# Tuning a minibinder against an acyl-CoA thioester hydrolase

The target is an acyl-CoA thioester hydrolase from Planctomycetota.

Target sequence: MSDSNEQTIALRVRYDECDPMGFVHHSNYLRYFEIGRTEFLRSSGGRYRDVEAAGLFVVVIHIDCRYRASAKYDDEIQVTTRVAKVTAAKIIHEYEIRRDGQLLVEATVTLAVIDSDGRLQRVPESLIQ

Starting binder: SDEERDRALMREFKNVYQADVYNFSRFEQIANSFPNPKIRESYQLLVMLIMDDPDYDYTMFLQ

Modelled complex:
Amino acid sequence: MSDSNEQTIALRVRYDECDPMGFVHHSNYLRYFEIGRTEFLRSSGGRYRDVEAAGLFVVVIHIDCRYRASAKYDDEIQVTTRVAKVTAAKIIHEYEIRRDGQLLVEATVTLAVIDSDGRLQRVPESLIQ
Amino acid sequence: SDEERDRALMREFKNVYQADVYNFSRFEQIANSFPNPKIRESYQLLVMLIMDDPDYDYTMFLQ
């Protein structure tokens, strides 16, 4: 039950993701979230590419992010993606980024689905299975 | 034409949204009135978003 609702992946923090003191630039955490949700969908057998081929496009409409501590160059971090809410119109993901069990960053991201004309579309079942 | 009706309803929706984001019954009335079923469903979904979190700015989904 909980495994179908969340997934954790591991990432290695790269040199070019960091400032001169070796700390991850805050904007790169958004990329880690995207990697996490992409792998989450993949783990359930889906691919965003297939959704896009059907003329549907996932867009981020809101991010709320809290930075508690910074990751450093060459850290191994764990990115957890969890489905917090799904309606016909939106998906809310929650993210945690941890190093050795310590919480570094947490976020809530709201996703909507649009067609190529930018019109809202119903969240397809392929995104919620 | 149905296209002119759709455009008029889009303008009405935008006007109501700008005037009072909490006018949920009016949003539902307009959304259910679109001749084009794809536009109708899109606006019905938009009403769901507005009702769930009316303080968020959904202007990106308006014409």

All structures and binding effects here are computational predictions, not measurements.

## 1. F61Y

The F61Y edit lowers predicted affinity. Binder F61, in the C-terminal loop, packs against target I61 and L120, while tyrosine keeps only L120. The added hydroxyl probably suits this greasy patch poorly. The starting design remains the running best.

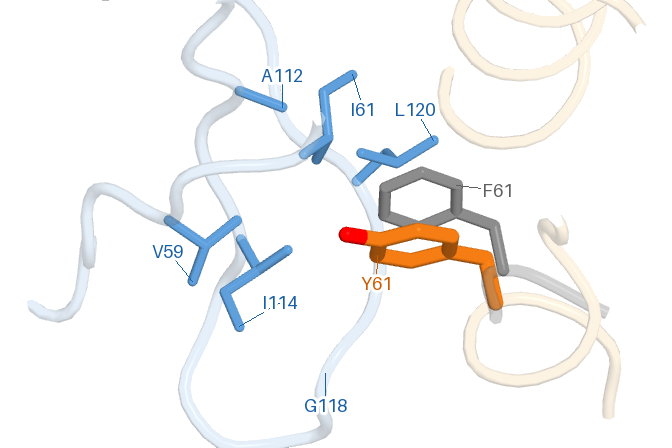
F61Y near target I61 and L120, with the old side chain gray, the new one orange and target residues blue. Throughout, dashed lines are the polar contacts of just the one model drawn; the discussion ignores those that don't recur across predictions.

## 2. L45F

With L45F in place, predicted binding falls sharply. Binder L45, on helix 3, nestles among target A88, A89, L120, Q121 and R122. Phenylalanine reaches the same residues, but binder E41 loses its salt bridge to R122, suggesting the ring crowds the site.

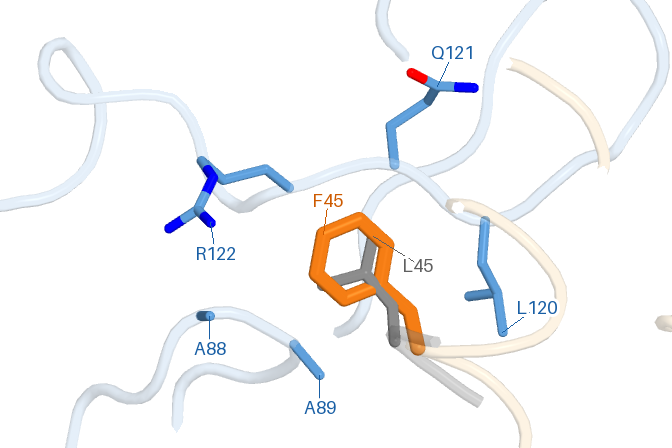
L45F among target A88, A89, L120, Q121 and R122.

## 3. L45V, L46I, L49I, F61W

These helix 3 and loop edits weaken modelled binding. V45 loses target A88, A89 and R122, and I49 loses K90. I46 keeps L120, while W61 adds I114. Thinner packing along the helix may outweigh that gain, though no edit is isolated.

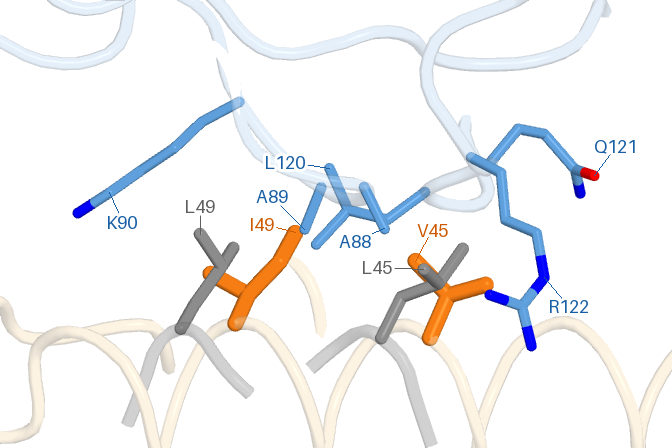
L45V and L49I near target A88, A89, K90 and L120.

## 4. E41S, L46I, D52N, F61L

Bearing these substitutions, the binder is predicted to bind far less strongly. No reliable bound arrangement emerges, so the new contacts are unknown. Removing the charges that pair binder E41 with target R122, and D52 with K85 and K90, is a plausible cause.

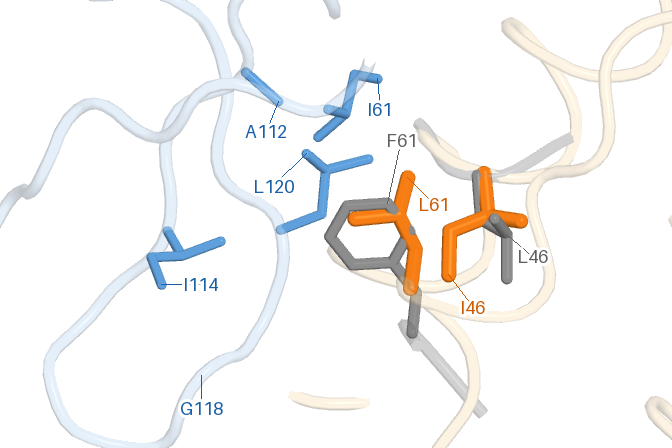
F61L and L46I with target I61, I114 and L120.

## 5. Q18F

The Q18F edit leaves predicted affinity about the same. Neither side chain at this helix 1 position holds a lasting contact with the target, so the ring has no apparent partner. The edit is not kept.

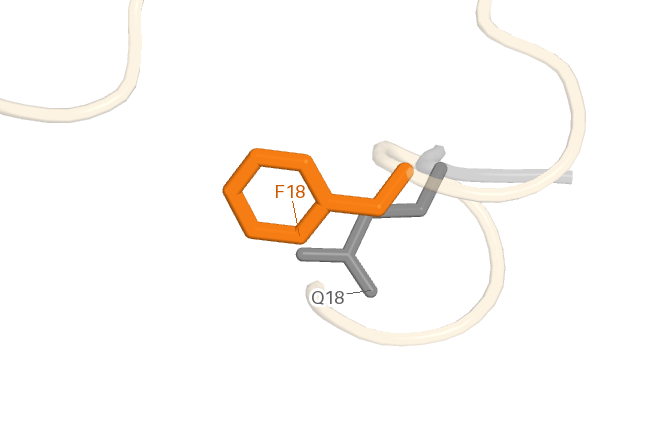
Q18F, with no target residue close enough to draw.

## 6. M10W

With M10W in place, modelled binding stays roughly level. Binder M10, on helix 1, only grazes target R119, and tryptophan finds no stable contact. There seems little to lose here, and the starting design stands.

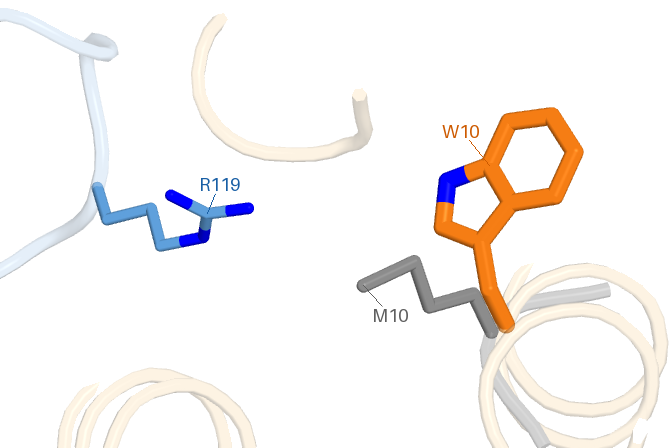
M10W near target R119.

## 7. M48F

On helix 3, M48F weakens predicted binding. Methionine rests against target A88, whereas phenylalanine shifts to T87. A rigid ring may fit this edge of the site less well than a flexible chain.

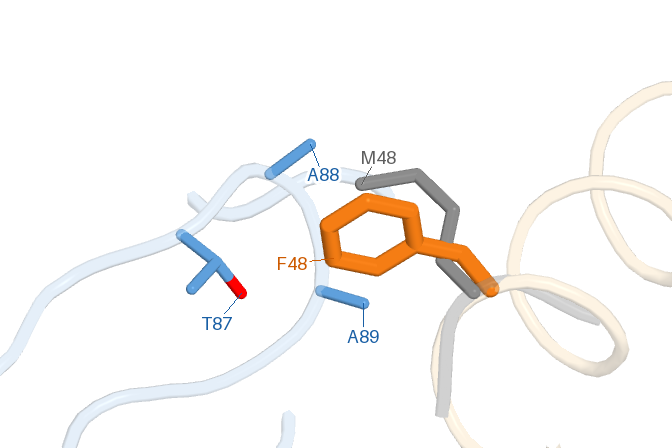
M48F beside target T87, A88 and A89.

## 8. D53Q

Bearing D53Q, the binder is predicted to bind more strongly. D53, just past helix 3, has no persistent contact, and glutamine only brushes target K90. The gain may be indirect: binder Y58, M60 and F61 pick up target I61, V59 and I114 respectively, while binder Y56 lets go of target I61. This candidate becomes the running best.

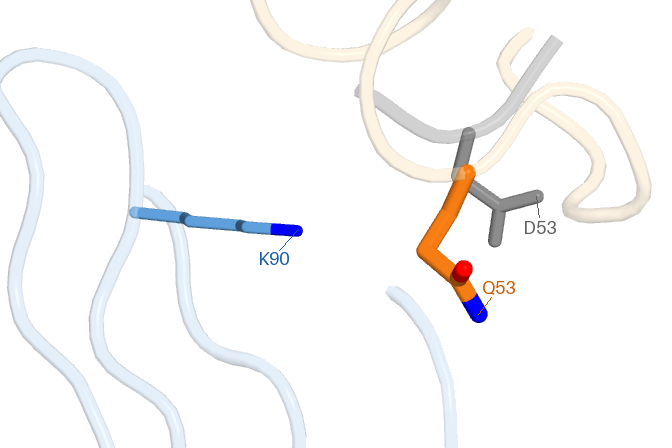
D53Q near target K90.

## 9. Y56A

The Y56A edit reduces computed affinity. Binder Y56, in the loop, lies against target H62, and alanine loses that contact. The position appears to need enough side chain to reach the target's strand.

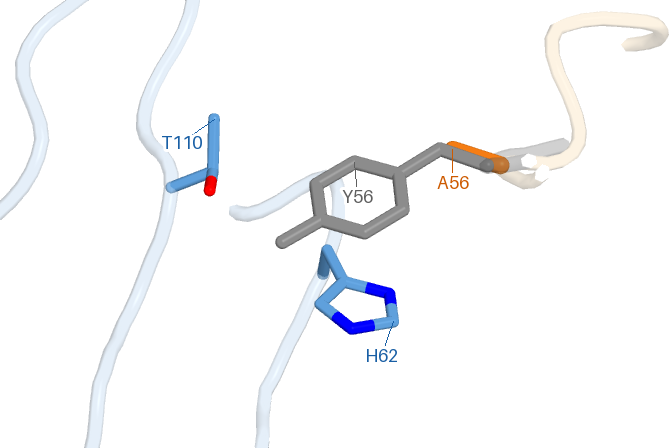
Y56A facing target H62 and T110.

## 10. M10E, S42E, M48E, Y56I

With these edits in place, predicted binding rises. E10, at a position previously out of contact, forms a salt bridge with target R119. So does E42, which trades serine's hydrogen bond to the L120 backbone for packing against R119 and L120. E48 gives up A88, hydrogen-bonds to T87 and touches A89. I56 keeps H62 and adds T110.

Elsewhere, binder Q53 hydrogen-bonds to T110 and Q63 settles against R119. Acids are natural partners for the positively charged arginine, but this candidate cannot apportion credit. All four edits join D53Q in the running best.

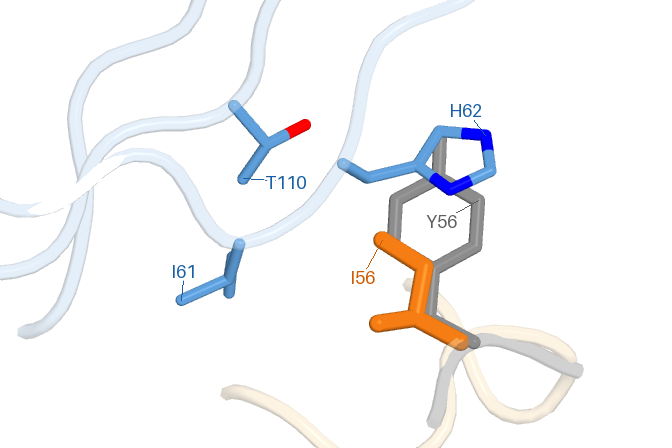
Y56I beside target I61, H62 and T110.

## 11. L45Q

On helix 3, L45Q greatly weakens modelled binding. Glutamine hydrogen-bonds to the target's A88 backbone and keeps R122, but loses A89, L120 and Q121. Binder E48 also loses T87 and A89. A polar bond seems a poor substitute for leucine's broad nonpolar contact.

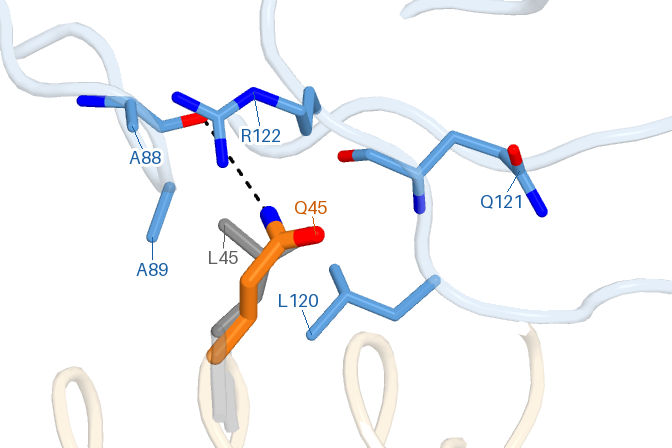
L45Q among target A88, A89, L120, Q121 and R122.

## 12. E41R, E42S, L46W, D52E

Bearing these substitutions, the binder is expected to bind much less strongly. R41 loses the salt bridge to target R122, and S42 swaps the one to R119 for a hydrogen bond to the L120 backbone. W46 leans on L120, which binder F61 loses. E52 retains both K85 and K90. The broken arginine pairings are likely contributors.

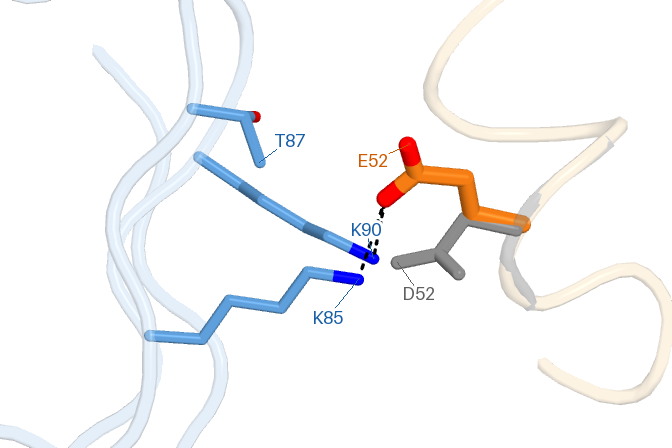
D52E near target K85, T87 and K90.

## 13. L45F

The L45F edit, now made on the running best, cuts predicted affinity severely. Phenylalanine touches the same target residues as leucine, and no other contact changes, so the contacts don't explain the drop. Poor shape fit would be consistent with both tests.

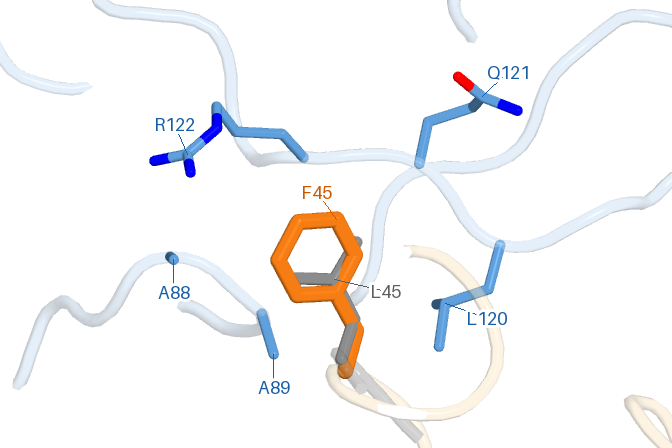
L45F against target A88, A89, L120, Q121 and R122.

## 14. E42F

With E42F in place, modelled binding falls steeply. The ring still lies against target R119 and L120 but cannot form glutamate's salt bridge, and binder Q63 also loses R119. Packing alone is apparently not enough here.

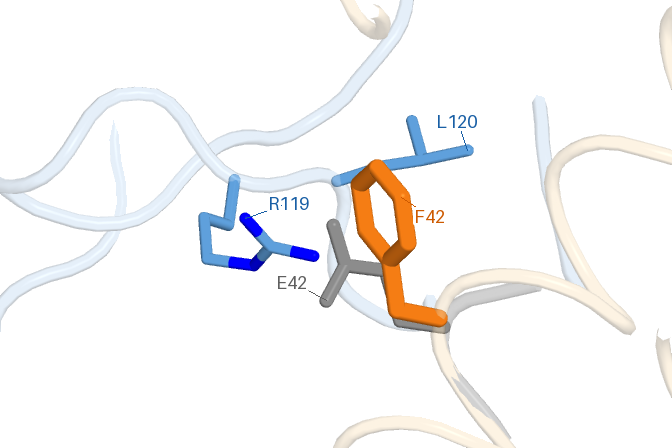
E42F beside target R119 and L120.

## 15. Q63A

At the binder's C-terminus, Q63A weakens predicted binding. Glutamine rests against target R119, while alanine is probably too short to reach it. Even this last residue seems to contribute.

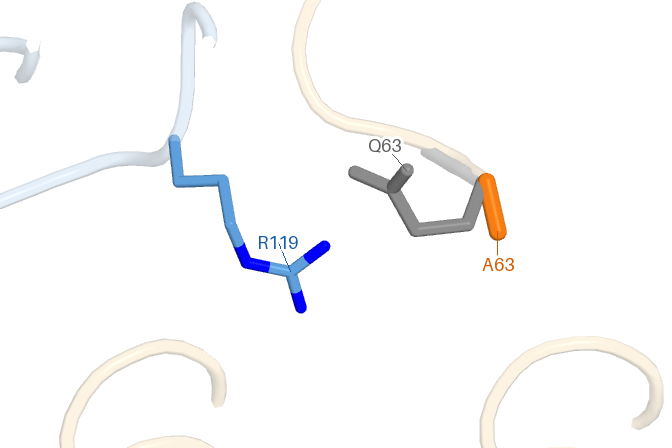
Q63A near target R119.

## 16. L46F, Y58W, M60I, Q63E

Bearing these substitutions, the binder is predicted to bind far less strongly. F46 presses more fully on target L120, and W58 keeps target I61, but I60 loses methionine's light touch there. E63 loses R119 despite its complementary charge, and binder I56 loses T110. The loop may be unsettled, though no single edit can be blamed.

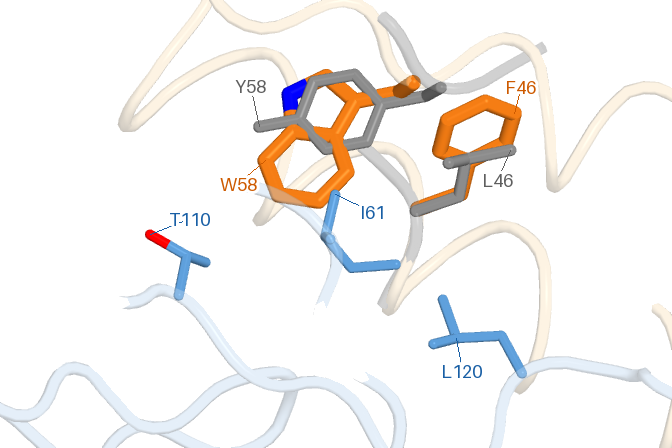
Y58W and L46F near target I61, T110 and L120.

## 17. L46Y

The L46Y edit lowers computed affinity. Binder L46, on helix 3, only skims target L120. Tyrosine makes fuller contact, but binder F61 loses L120 and Q63 loses R119. The ring probably displaces the binder's own tail.

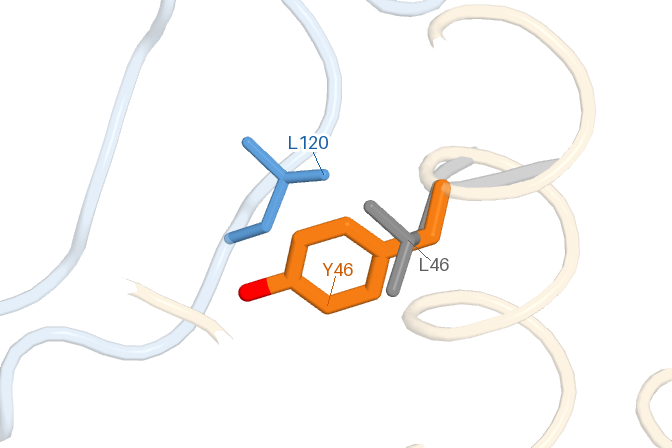
L46Y beside target L120.

## 18. E41W

With E41W in place, predicted binding falls. Glutamate's salt bridge to target R122 gives way to a glancing contact from tryptophan. Charge appears to matter more than bulk at this helix 3 position.

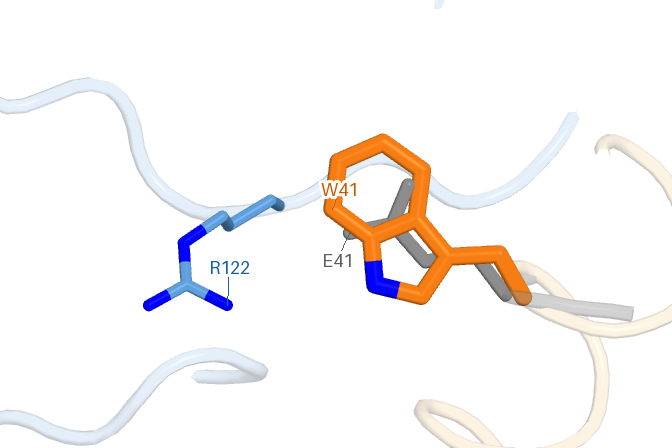
E41W near target R122.

## 19. E42T

On helix 3, E42T weakens modelled binding. Threonine touches target L120 and hydrogen-bonds to its backbone but loses R119, while binder Q53 and I56 both lose T110. As with phenylalanine, the missing salt bridge is a likely cause.

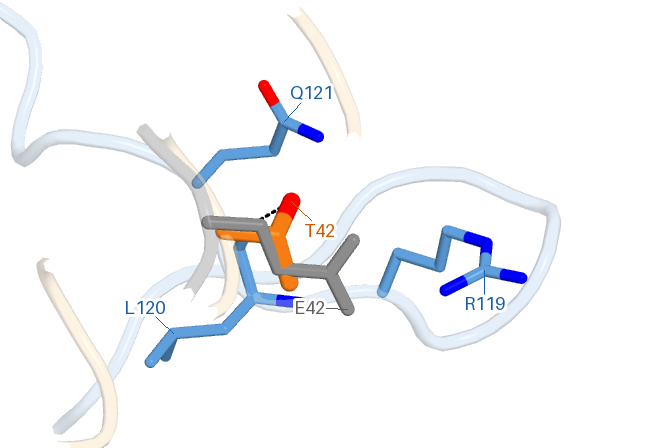
E42T beside target R119, L120 and Q121.

## What this target wants

The best design is candidate 10, carrying M10E, S42E, M48E, D53Q and Y56I. Its interface is modelled with confidence, and its predicted binding is far better than the starting design's.

Final binder: SDEERDRALEREFKNVYQADVYNFSRFEQIANSFPNPKIREEYQLLVELIMDQPDIDYTMFLQ

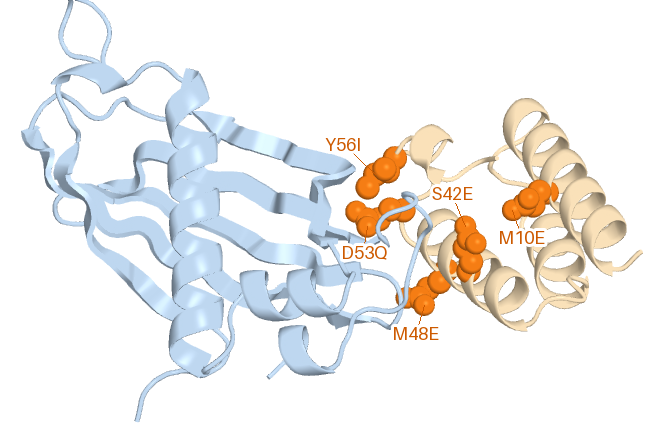
The final complex, with the target pale blue, the binder pale orange and the changed side chains as orange spheres.

The predictions favor a nonpolar core ringed by acids. Binder L45 sits between the target's A88–A89 and L120–R122 loop segments, and it needs leucine's size and character: both aromatic and polar replacements cost heavily. L49 supports it against A89, K90 and L120.

Around that core, the models favor glutamate at binder 41 for target R122 and at 42 for R119, both backed by single edits. E10 with R119, E48 with T87 and D52 with K85 and K90 also pair well, but were never tested alone.

In the binder's C-terminal loop, they favor Q53 hydrogen-bonding to target K90 and T110, a substantial side chain such as I56 against H62 and T110, and Q63 against R119. Binder Y58 covers target I61, and F61 covers I61, I114 and L120.

The predictions argue against aromatic rings at binder 41, 42, 45, 46 and 48, a hydroxyl on F61, trimming 56 or 63 to alanine, and removing the acids at 41 and 42. Extra bulk at 10 or 18 brings no computed benefit.